Side-chain swaps in a minibinder against a bacterial gamma carbonic anhydrase family protein

The target is a bacterial protein of the gamma carbonic anhydrase family, or possibly one domain of it. Its sequence is: MILEYKGHRPKIGKNVFIAPTAVVIGKVDVGDNASIWYGSVIRGDRDTITIGENVNIQDNCILHTDPGQPVVIGDGATVGHAAVVHGCTVEKNSLIGIQAVVLNGAVIKEGSVVGSGAVVREGQRVGPFHLVAGVPAKLKKELDKSILRQHAGTTETYRQLAAEHRRIHSPVAGRAQRGEKNRGS

The site spreads across loops, strands and a helical stretch, mixing nonpolar patches with polar and charged groups. The starting design is a 94-residue minibinder: MIKIRKYKYKGENFRIELDYKDENSKDPEEVKIYIEYKGKWYTSEDPPMKLAFGLADYDDEEEVKNLIRIMYDVVDMLDKQGVLEEKEFKEVEL

Co-folded model of the target and the binder:
Amino acid sequence: MILEYKGHRPKIGKNVFIAPTAVVIGKVDVGDNASIWYGSVIRGDRDTITIGENVNIQDNCILHTDPGQPVVIGDGATVGHAAVVHGCTVEKNSLIGIQAVVLNGAVIKEGSVVGSGAVVREGQRVGPFHLVAGVPAKLKKELDKSILRQHAGTTETYRQLAAEHRRIHSPVAGRAQRGEKNRGS
Amino acid sequence: MIKIRKYKYKGENFRIELDYKDENSKDPEEVKIYIEYKGKWYTSEDPPMKLAFGLADYDDEEEVKNLIRIMYDVVDMLDKQGVLEEKEFKEVEL
Repeated sequence: MILEYKGHRPKIGKNVFIAPTAVVIGKVDVGDNASIWYGSVIRGDRDTITIGENVNIQDNCILHTDPGQPVVIGDGATVGHAAVVHGCTVEKNSLIGIQAVVLNGAVIKEGSVVGSGAVVREGQRVGPFHLVAGVPAKLKKELDKSILRQHAGTTETYRQLAAEHRRIHSPVAGRAQRGEKNRGS
Repeated sequence: MIKIRKYKYKGENFRIELDYKDENSKDPEEVKIYIEYKGKWYTSEDPPMKLAFGLADYDDEEEVKNLIRIMYDVVDMLDKQGVLEEKEFKEVEL
């Protein structure tokens, strides 16, 4: 669902997939070829949320803001299933792990990985090319730049999945899959 | 050399196959992870899930158990959304 809040409607780029159960509301900009998956809530009601090109926001994520604490997701970033991204910056080609929490004022710099289940504290700066993990998140190791190939692979996988899932929810695709000689249509 | 680890969480079974180059290797070359969820076995095709298990320290049992809990949560969440069998998890026979 794409919802207006206090006169602000989300701006959605070209070839974006938004799952039927996702909620996108308020001051939200979504770049071309991004995907927002089932059950996710992107709520730009206290400050802006900017989602770059080729970003995937996986299932049941929460992106939210506080005044003066916008969310910025750079191009090619991945936000893993059930992550919470709150008032922070995730630079291009970074990966927020499954069930990770990234808090106000944090900066996840290019190519970094926030490990699954990690909590990145307010104002914490991560990267570039760091793996952080734990509660609170701490540097676990420095990543080789070859990690960008793995991140690009994830982005491409989700672009392909978005196209497939868009077809599942298309009225034309659903009707065509039920057989063509249906005289009740 | 393949080592198999088995776990149970919330009544569901898990299997991790760790493929080491040799007996002196500290890290596996390949990790395959399976969950038996509601009577069906699945493996993950989800890149963030595969990365999580690929980066795990298999000498840290609590880290591994935490990843098992996370995998269960993702599978259960996708099932509740009606999309578990669509793309990200593949049913397998074990």

All structures and binding outcomes here are computer predictions, and none is measured. Each step makes one or more swaps in the parent sequence, meaning the best binder so far, and is judged against it.

1. How does p.Met77Asn look for binding, given that this methionine in the binder's second helix rests against target Asp59, Asn60 and His81? Unremarkable: predicted binding is about the same, and the parent sequence stays. The asparagine hydrogen-bonds to target Asn60, and binder Glu88 picks up contact with target Leu161. A polar bond may make up for the lost packing here.

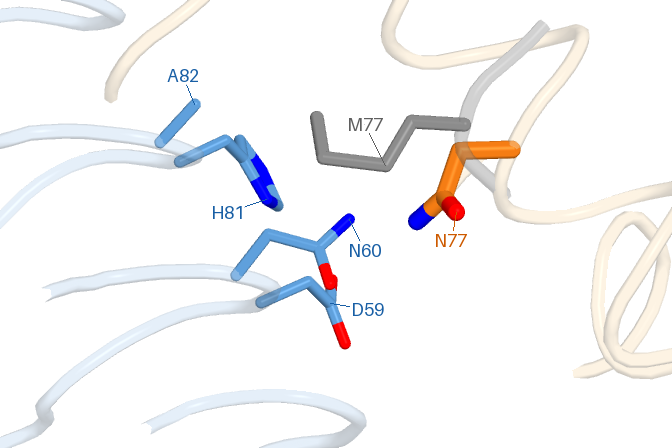
Close-up of p.Met77Asn, with the old side chain in gray, the new one in orange, and target Asp59, Asn60, His81 and Ala82 in blue. Each close-up shows one of several predicted models, with close polar atoms joined by dashes; the discussion ignores those that don't recur across predictions.

2. Binder Met49, in the first helix, touches target Ile98, while binder Asp73, in the second, hydrogen-bonds to target Gln99. Is p.Met49Leu + p.Asp73Ser a gain, a loss or neutral? A predicted loss, and the pair is dropped. The binder cannot be placed reliably, so its new contacts are unknown. Serine may be too short for the bond, or branched leucine may fit less well.

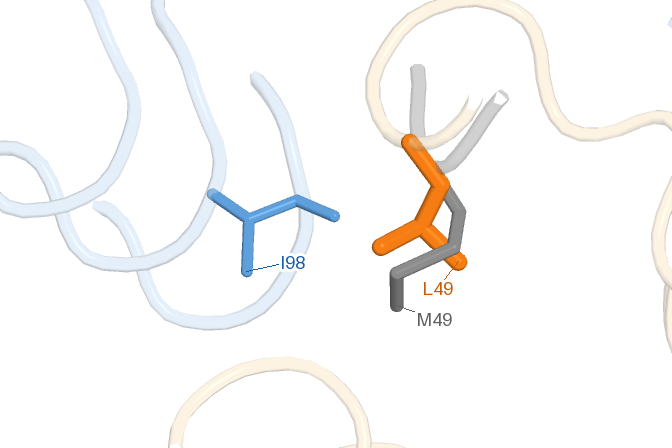
The p.Met49Leu swap beside target Ile98.

3. Binder Lys65, in the second helix, has no lasting target contact, and binder Glu86, in a loop, leans on target His165. Does p.Lys65Asn + p.Glu86Asn favour binding or disfavour it? Neither, the prediction suggests, so the parent sequence stands. Neither asparagine holds a steady contact with the target, which hints that the glutamate's contact contributes little.

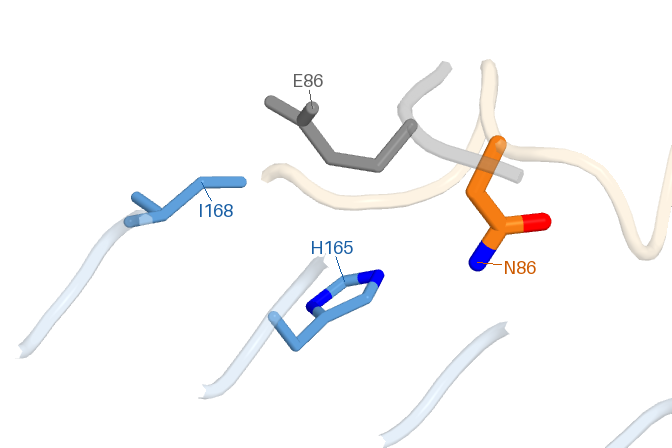
The p.Glu86Asn swap with target His165 and Ile168.

4. In the binder's second helix, Glu63 forms a salt bridge with target Lys140, and Leu78 lies against target Asp59. What does p.Glu63Leu + p.Leu78Glu do to complex formation? It is predicted to be disfavoured, and neither swap is kept. No dependable arrangement emerges. One swap removes a charge pair and the other could put an acid beside an acid, so either may be responsible.

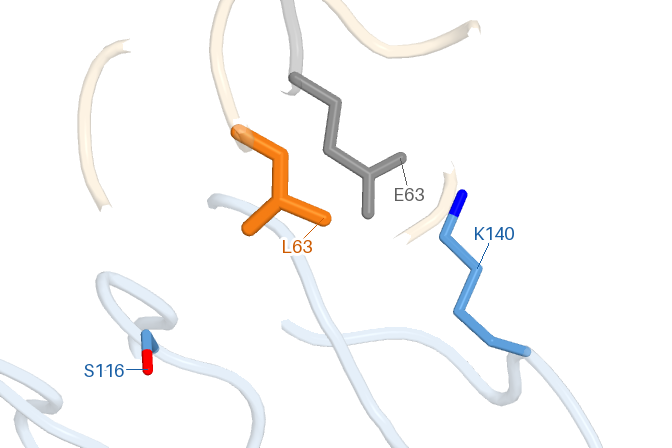
The p.Glu63Leu swap with target Ser116 and Lys140.

5. Does p.Pro48Asp, replacing a proline in the binder's first helix that touches target Ile98 and Thr154, enhance affinity over the parent sequence? No, predicted affinity is diminished, and the proline stays. The complex is too uncertain to read contacts from. Aspartate prefers water around its charge and probably suits this partly nonpolar spot less than a compact ring does.

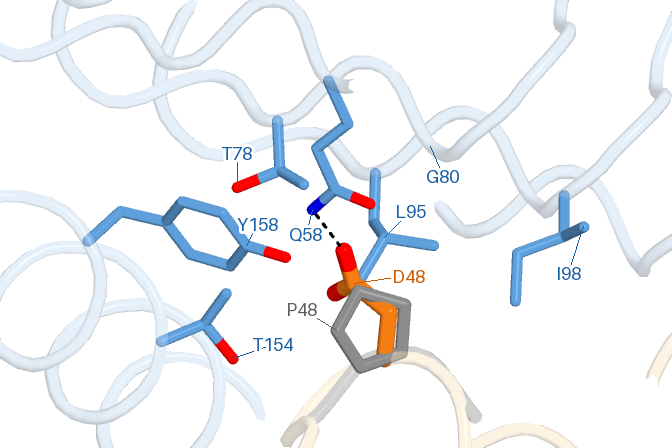
The p.Pro48Asp swap among target residues including Gln58, Leu95, Ile98 and Thr154.

6. Binder Pro47, in the first helix, meets target Thr154 and Thr157, and binder Val83, in a loop, meets target Tyr38. How does p.Pro47His + p.Val83Trp look for binding? Poor; predicted binding deteriorates, and both are discarded. The binder's position is left unresolved. Both replacements are bulkier and could crowd the interface, but their effects cannot be separated.

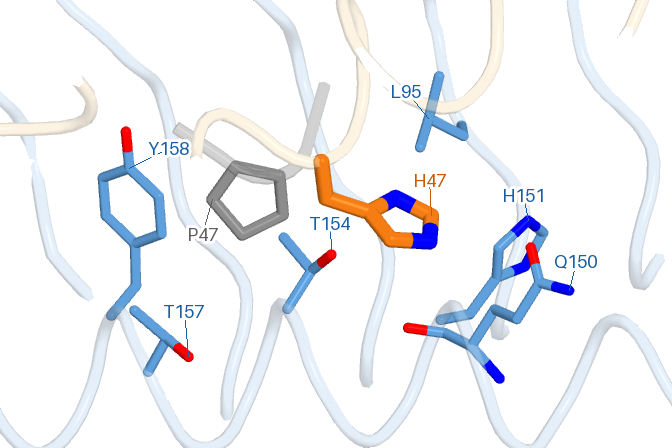
The p.Pro47His swap near target Gln150, His151, Thr154 and Thr157.

7. Is p.Val74Ala, at a position in the binder's second helix that sits against target His81, a gain, a loss or neutral? A loss in computed binding, so valine remains. There is no trustworthy model of this complex. Trimming the side chain to a methyl group plausibly leaves a gap beside the histidine ring.

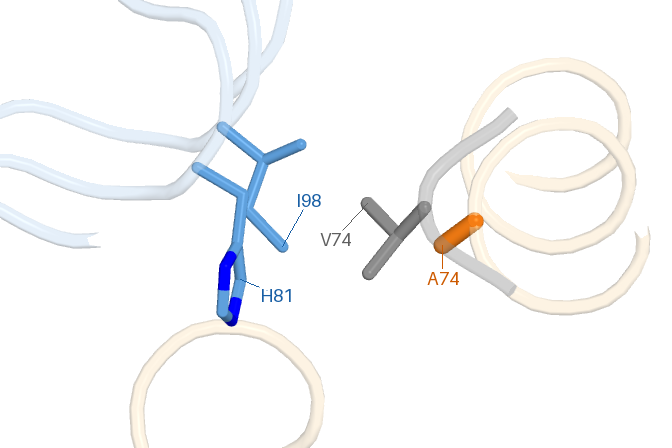
The p.Val74Ala swap with target His81 and Ile98.

8. Binder Leu67, in the second helix, only grazes target Ser116. Does p.Leu67Val favour binding or disfavour it? The prediction disfavours it, and leucine is retained. The variant finds no well-defined placement, and so faint a contact does not explain the result. Valine is a poorer helix former, so the cost may lie within the binder's own fold.

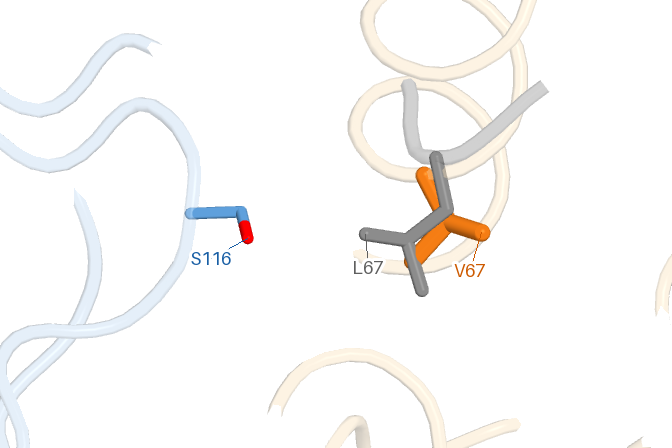
The p.Leu67Val swap beside target Ser116.

9. The binder's loop residue Glu88 hydrogen-bonds to target Tyr158 and lies near target Asp59, which is also negative. What does p.Glu88Leu do to complex formation? It is predicted to be strongly favoured, and the variant becomes the parent sequence. The leucine settles against target Leu161. Binder Lys87 leaves target Glu164 for a salt bridge with target Asp59 and contact with target Trp37, while binder Glu86 gains a backbone hydrogen bond to target His165. Relieving the repulsion and adding a nonpolar contact probably lets the whole loop seat better.

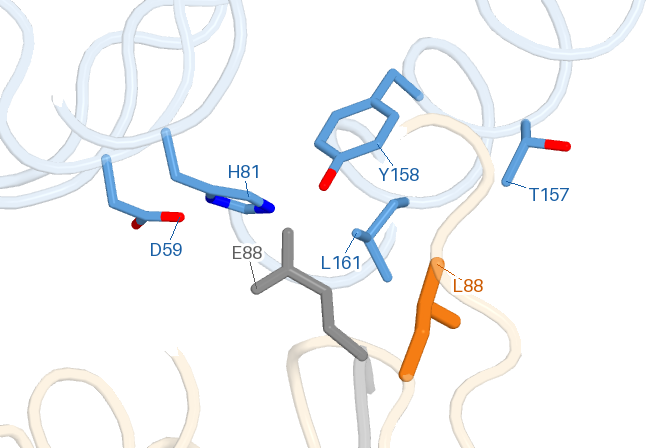
The p.Glu88Leu swap with target Asp59, His81, Thr157, Tyr158 and Leu161.

10. Binder Met77 now rests on target Asp59 and Asn60. Does p.Met77Gly show enhanced affinity over the parent sequence? No, modelled affinity is diminished, and the swap is set aside. Glycine makes no lasting target contact, although binder Gln81 gains a hydrogen bond to target Thr21. Since asparagine is tolerated in step 1, the position seems to need a side chain that reaches the target, and glycine may also loosen the helix.

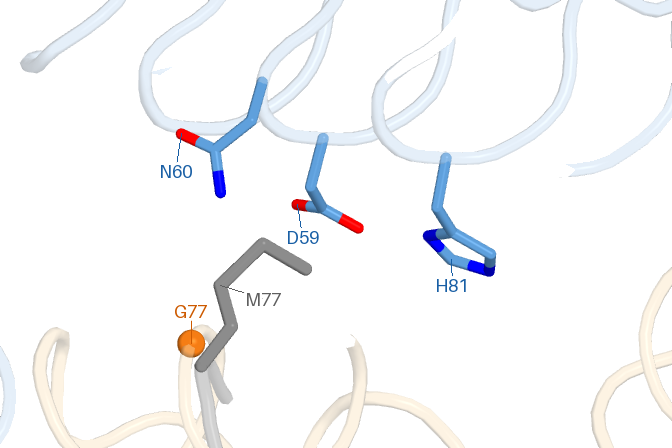
The p.Met77Gly swap with target Asp59, Asn60 and His81.

11. The binder's loop residue Lys87 lies along target Trp37 and His165, pairs with target Asp59 and hydrogen-bonds to target Tyr158. How does p.Lys87Gln look for binding? Poor; binding is expected to deteriorate, so lysine stays. Of those partners, glutamine keeps only the tryptophan, while binder Glu86 gains packing against target His165. The likely cost is the salt bridge, which a neutral amide cannot form.

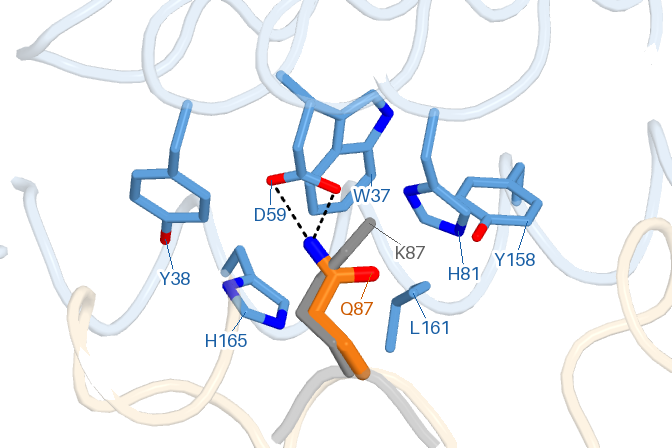
The p.Lys87Gln swap among target residues including Trp37, Asp59, Tyr158 and His165.

12. Binder Leu55, in the first helix, touches target Leu131, and binder Glu86 has a backbone hydrogen bond to target His165. Is p.Leu55Phe + p.Glu86Met a gain, a loss or neutral? A predicted gain, and both swaps carry forward. The phenylalanine contacts target Leu131, Lys141 and Leu143 and makes a backbone hydrogen bond to target Lys140, while the methionine preserves the bond to the histidine. Binder Leu51 and Leu88 reach target Val113 and Tyr158 respectively, and binder Pro48 loses target Thr154. The ring may fill a nonpolar patch more fully, though neither swap is tested alone.

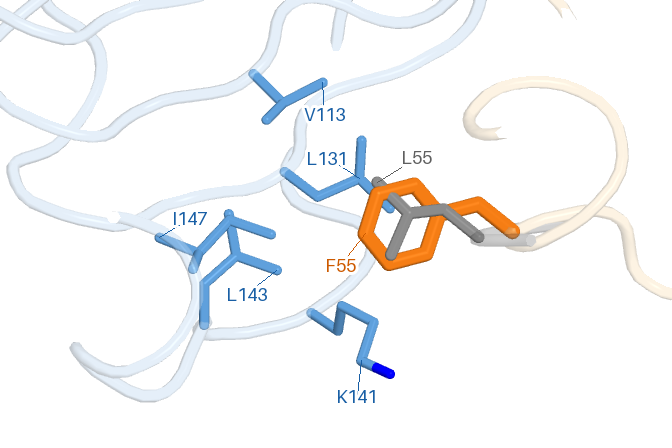
The p.Leu55Phe swap with target Val113, Leu131, Lys141, Leu143 and Ile147.

13. Binder Pro48 touches target Ile98, and binder Ile70, in the second helix, nestles among target Ile98, Gln99 and Ser116. Does p.Pro48Asp + p.Ile70Ala favour binding or disfavour it? It strongly disfavours predicted binding and is dropped. The aspartate contacts and hydrogen-bonds to target Gln58, and the alanine retains only target Gln99. Among other shifts, binder Asp46 moves its packing from target His81 to Tyr158, binder Leu51 loses target Val113, and binder Phe55 loses its backbone bond. Uncovering target Ile98 is a plausible cause, but the aspartate already fares worse alone in step 5, so the alanine's share is unknown.

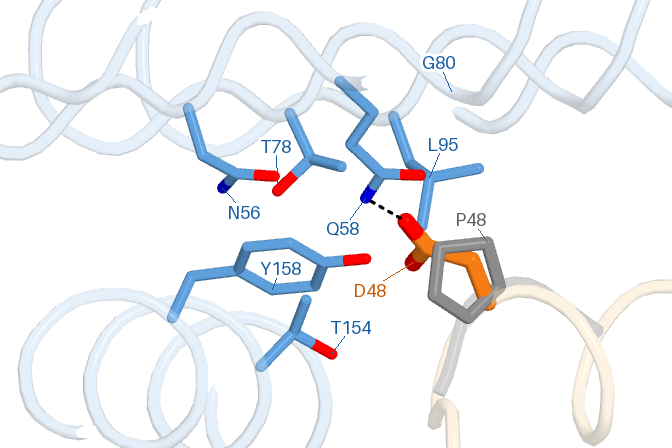
The p.Pro48Asp swap near target Asn56, Gln58, Thr78 and Thr154.

14. Binder Gln81, in the second helix, touches target Tyr38 and hydrogen-bonds to target Asn60, while binder Lys87 pairs with target Asp59 amid target Trp37, Leu161 and His165. What does p.Gln81Arg + p.Lys87Gly do to complex formation? It is predicted to be heavily disfavoured, and the parent sequence holds. No reliable binding geometry is found. Losing the lysine would fit step 11, though the larger, charged arginine may also interfere.

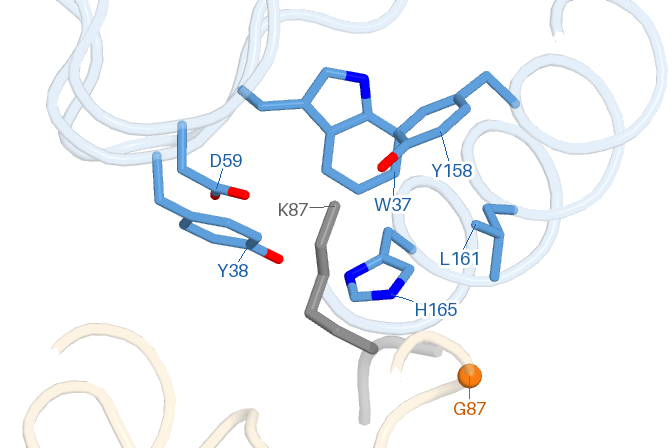
The p.Lys87Gly swap among target residues including Trp37, Asp59, Leu161 and His165.

15. Does p.Gly54Met, at a position in the binder's first helix with no persistent target contact, enhance affinity over the parent sequence? Yes, predicted affinity is enhanced, and the swap is kept. Methionine has no persistent target contact either, but binder Pro48 regains target Thr154 and binder Phe55 reaches target Val113. The benefit appears indirect, perhaps because replacing a flexible glycine steadies the helix that carries both residues.

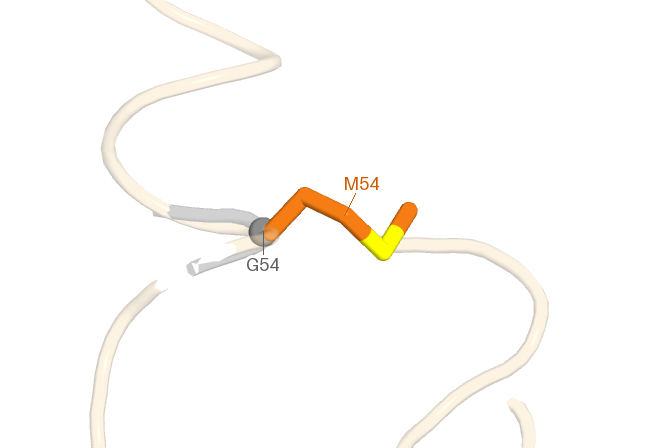
The p.Gly54Met swap, with no target residue near enough to be drawn.

16. The binder's loop residue Asp46 sits against target His81 and hydrogen-bonds to both it and target Tyr158. How does p.Asp46Thr look for binding? Very poor; computed binding deteriorates sharply, and aspartate stays. The binder's placement becomes too doubtful to describe. Threonine's neutral hydroxyl probably cannot bridge the histidine and tyrosine as a carboxylate does.

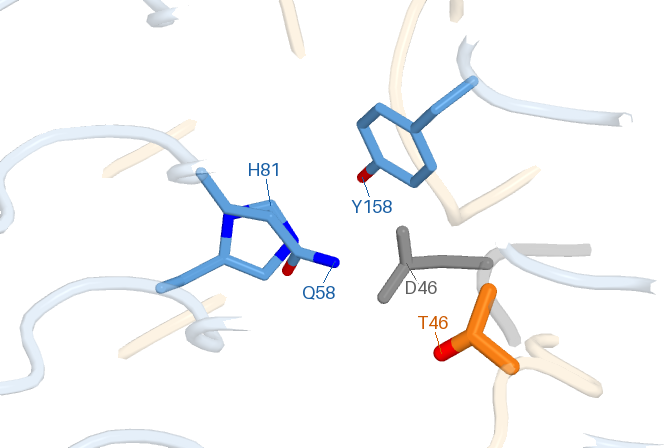
The p.Asp46Thr swap with target Gln58, His81 and Tyr158.

17. Binder Leu51, in the first helix, now just brushes target Leu95 and Gln150. Is p.Leu51Glu a gain, a loss or neutral? Neutral in the prediction, so the parent sequence is unchanged. The glutamate hydrogen-bonds to target Gln150 and His151, while binder Leu88 loses contact with target Thr157. The new bonds may only repay the cost of drawing a charged group out of water.

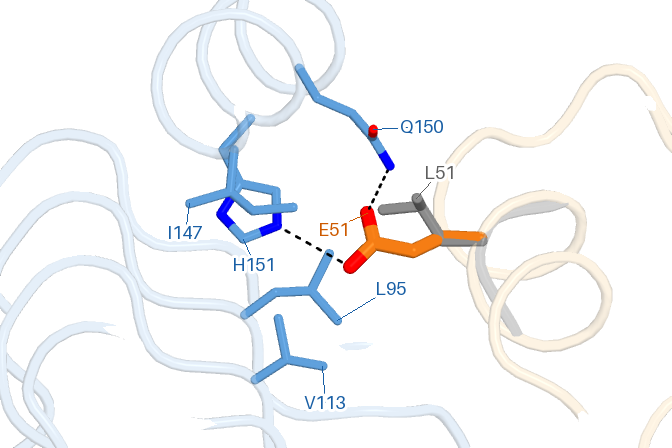
The p.Leu51Glu swap with target Leu95, Val113, Ile147, Gln150 and His151.

The best design overall comes from step 15 and carries p.Gly54Met + p.Leu55Phe + p.Glu86Met + p.Glu88Leu. It is predicted to bind far better than the start, with a confidently modelled interface. Its sequence is: MIKIRKYKYKGENFRIELDYKDENSKDPEEVKIYIEYKGKWYTSEDPPMKLAFMFADYDDEEEVKNLIRIMYDVVDMLDKQGVLEMKLFKEVEL

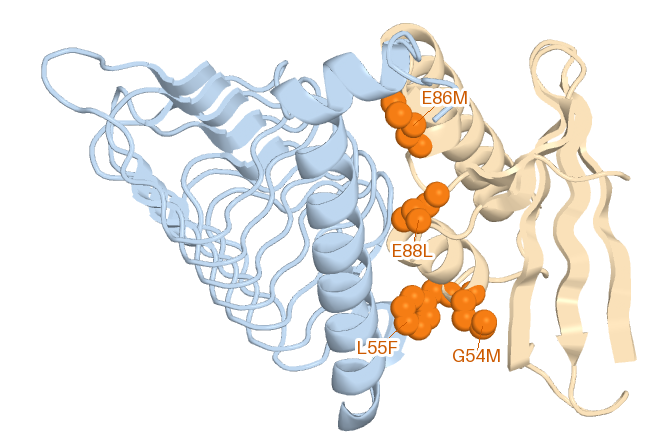
The whole final complex, with the target in pale blue, the binder in pale orange and the side chains that differ from the start as orange spheres.

What, then, does this target want from a binder? The predictions favour precisely placed charges: aspartate at binder position 46 to bridge target His81 and Tyr158, and lysine at 87 to pair with target Asp59. Beside that lysine they strongly prefer leucine to glutamate at 88, lying against target Thr157, Tyr158 and Leu161.

They also favour nonpolar cover from the binder's helices, with Pro48 on target Ile98 and Val74 on target His81. Binder Met49 and Ile70 share the isoleucine, though they are changed only alongside other swaps. Binder Phe55, among target Val113, Leu131, Leu143 and Ile147, is favoured jointly with binder Met86, which ends up against target Ile168. Binder position 77 accepts methionine or asparagine and 51 accepts leucine or glutamate, while helix-friendly residues at 54 and 67 seem to give indirect support.

On these predictions, a binder should avoid an acid near target Asp59, aspartate at its own position 48, glycine at 54 or 77, a smaller side chain at 74, and loss of the charged groups at 46 and 87.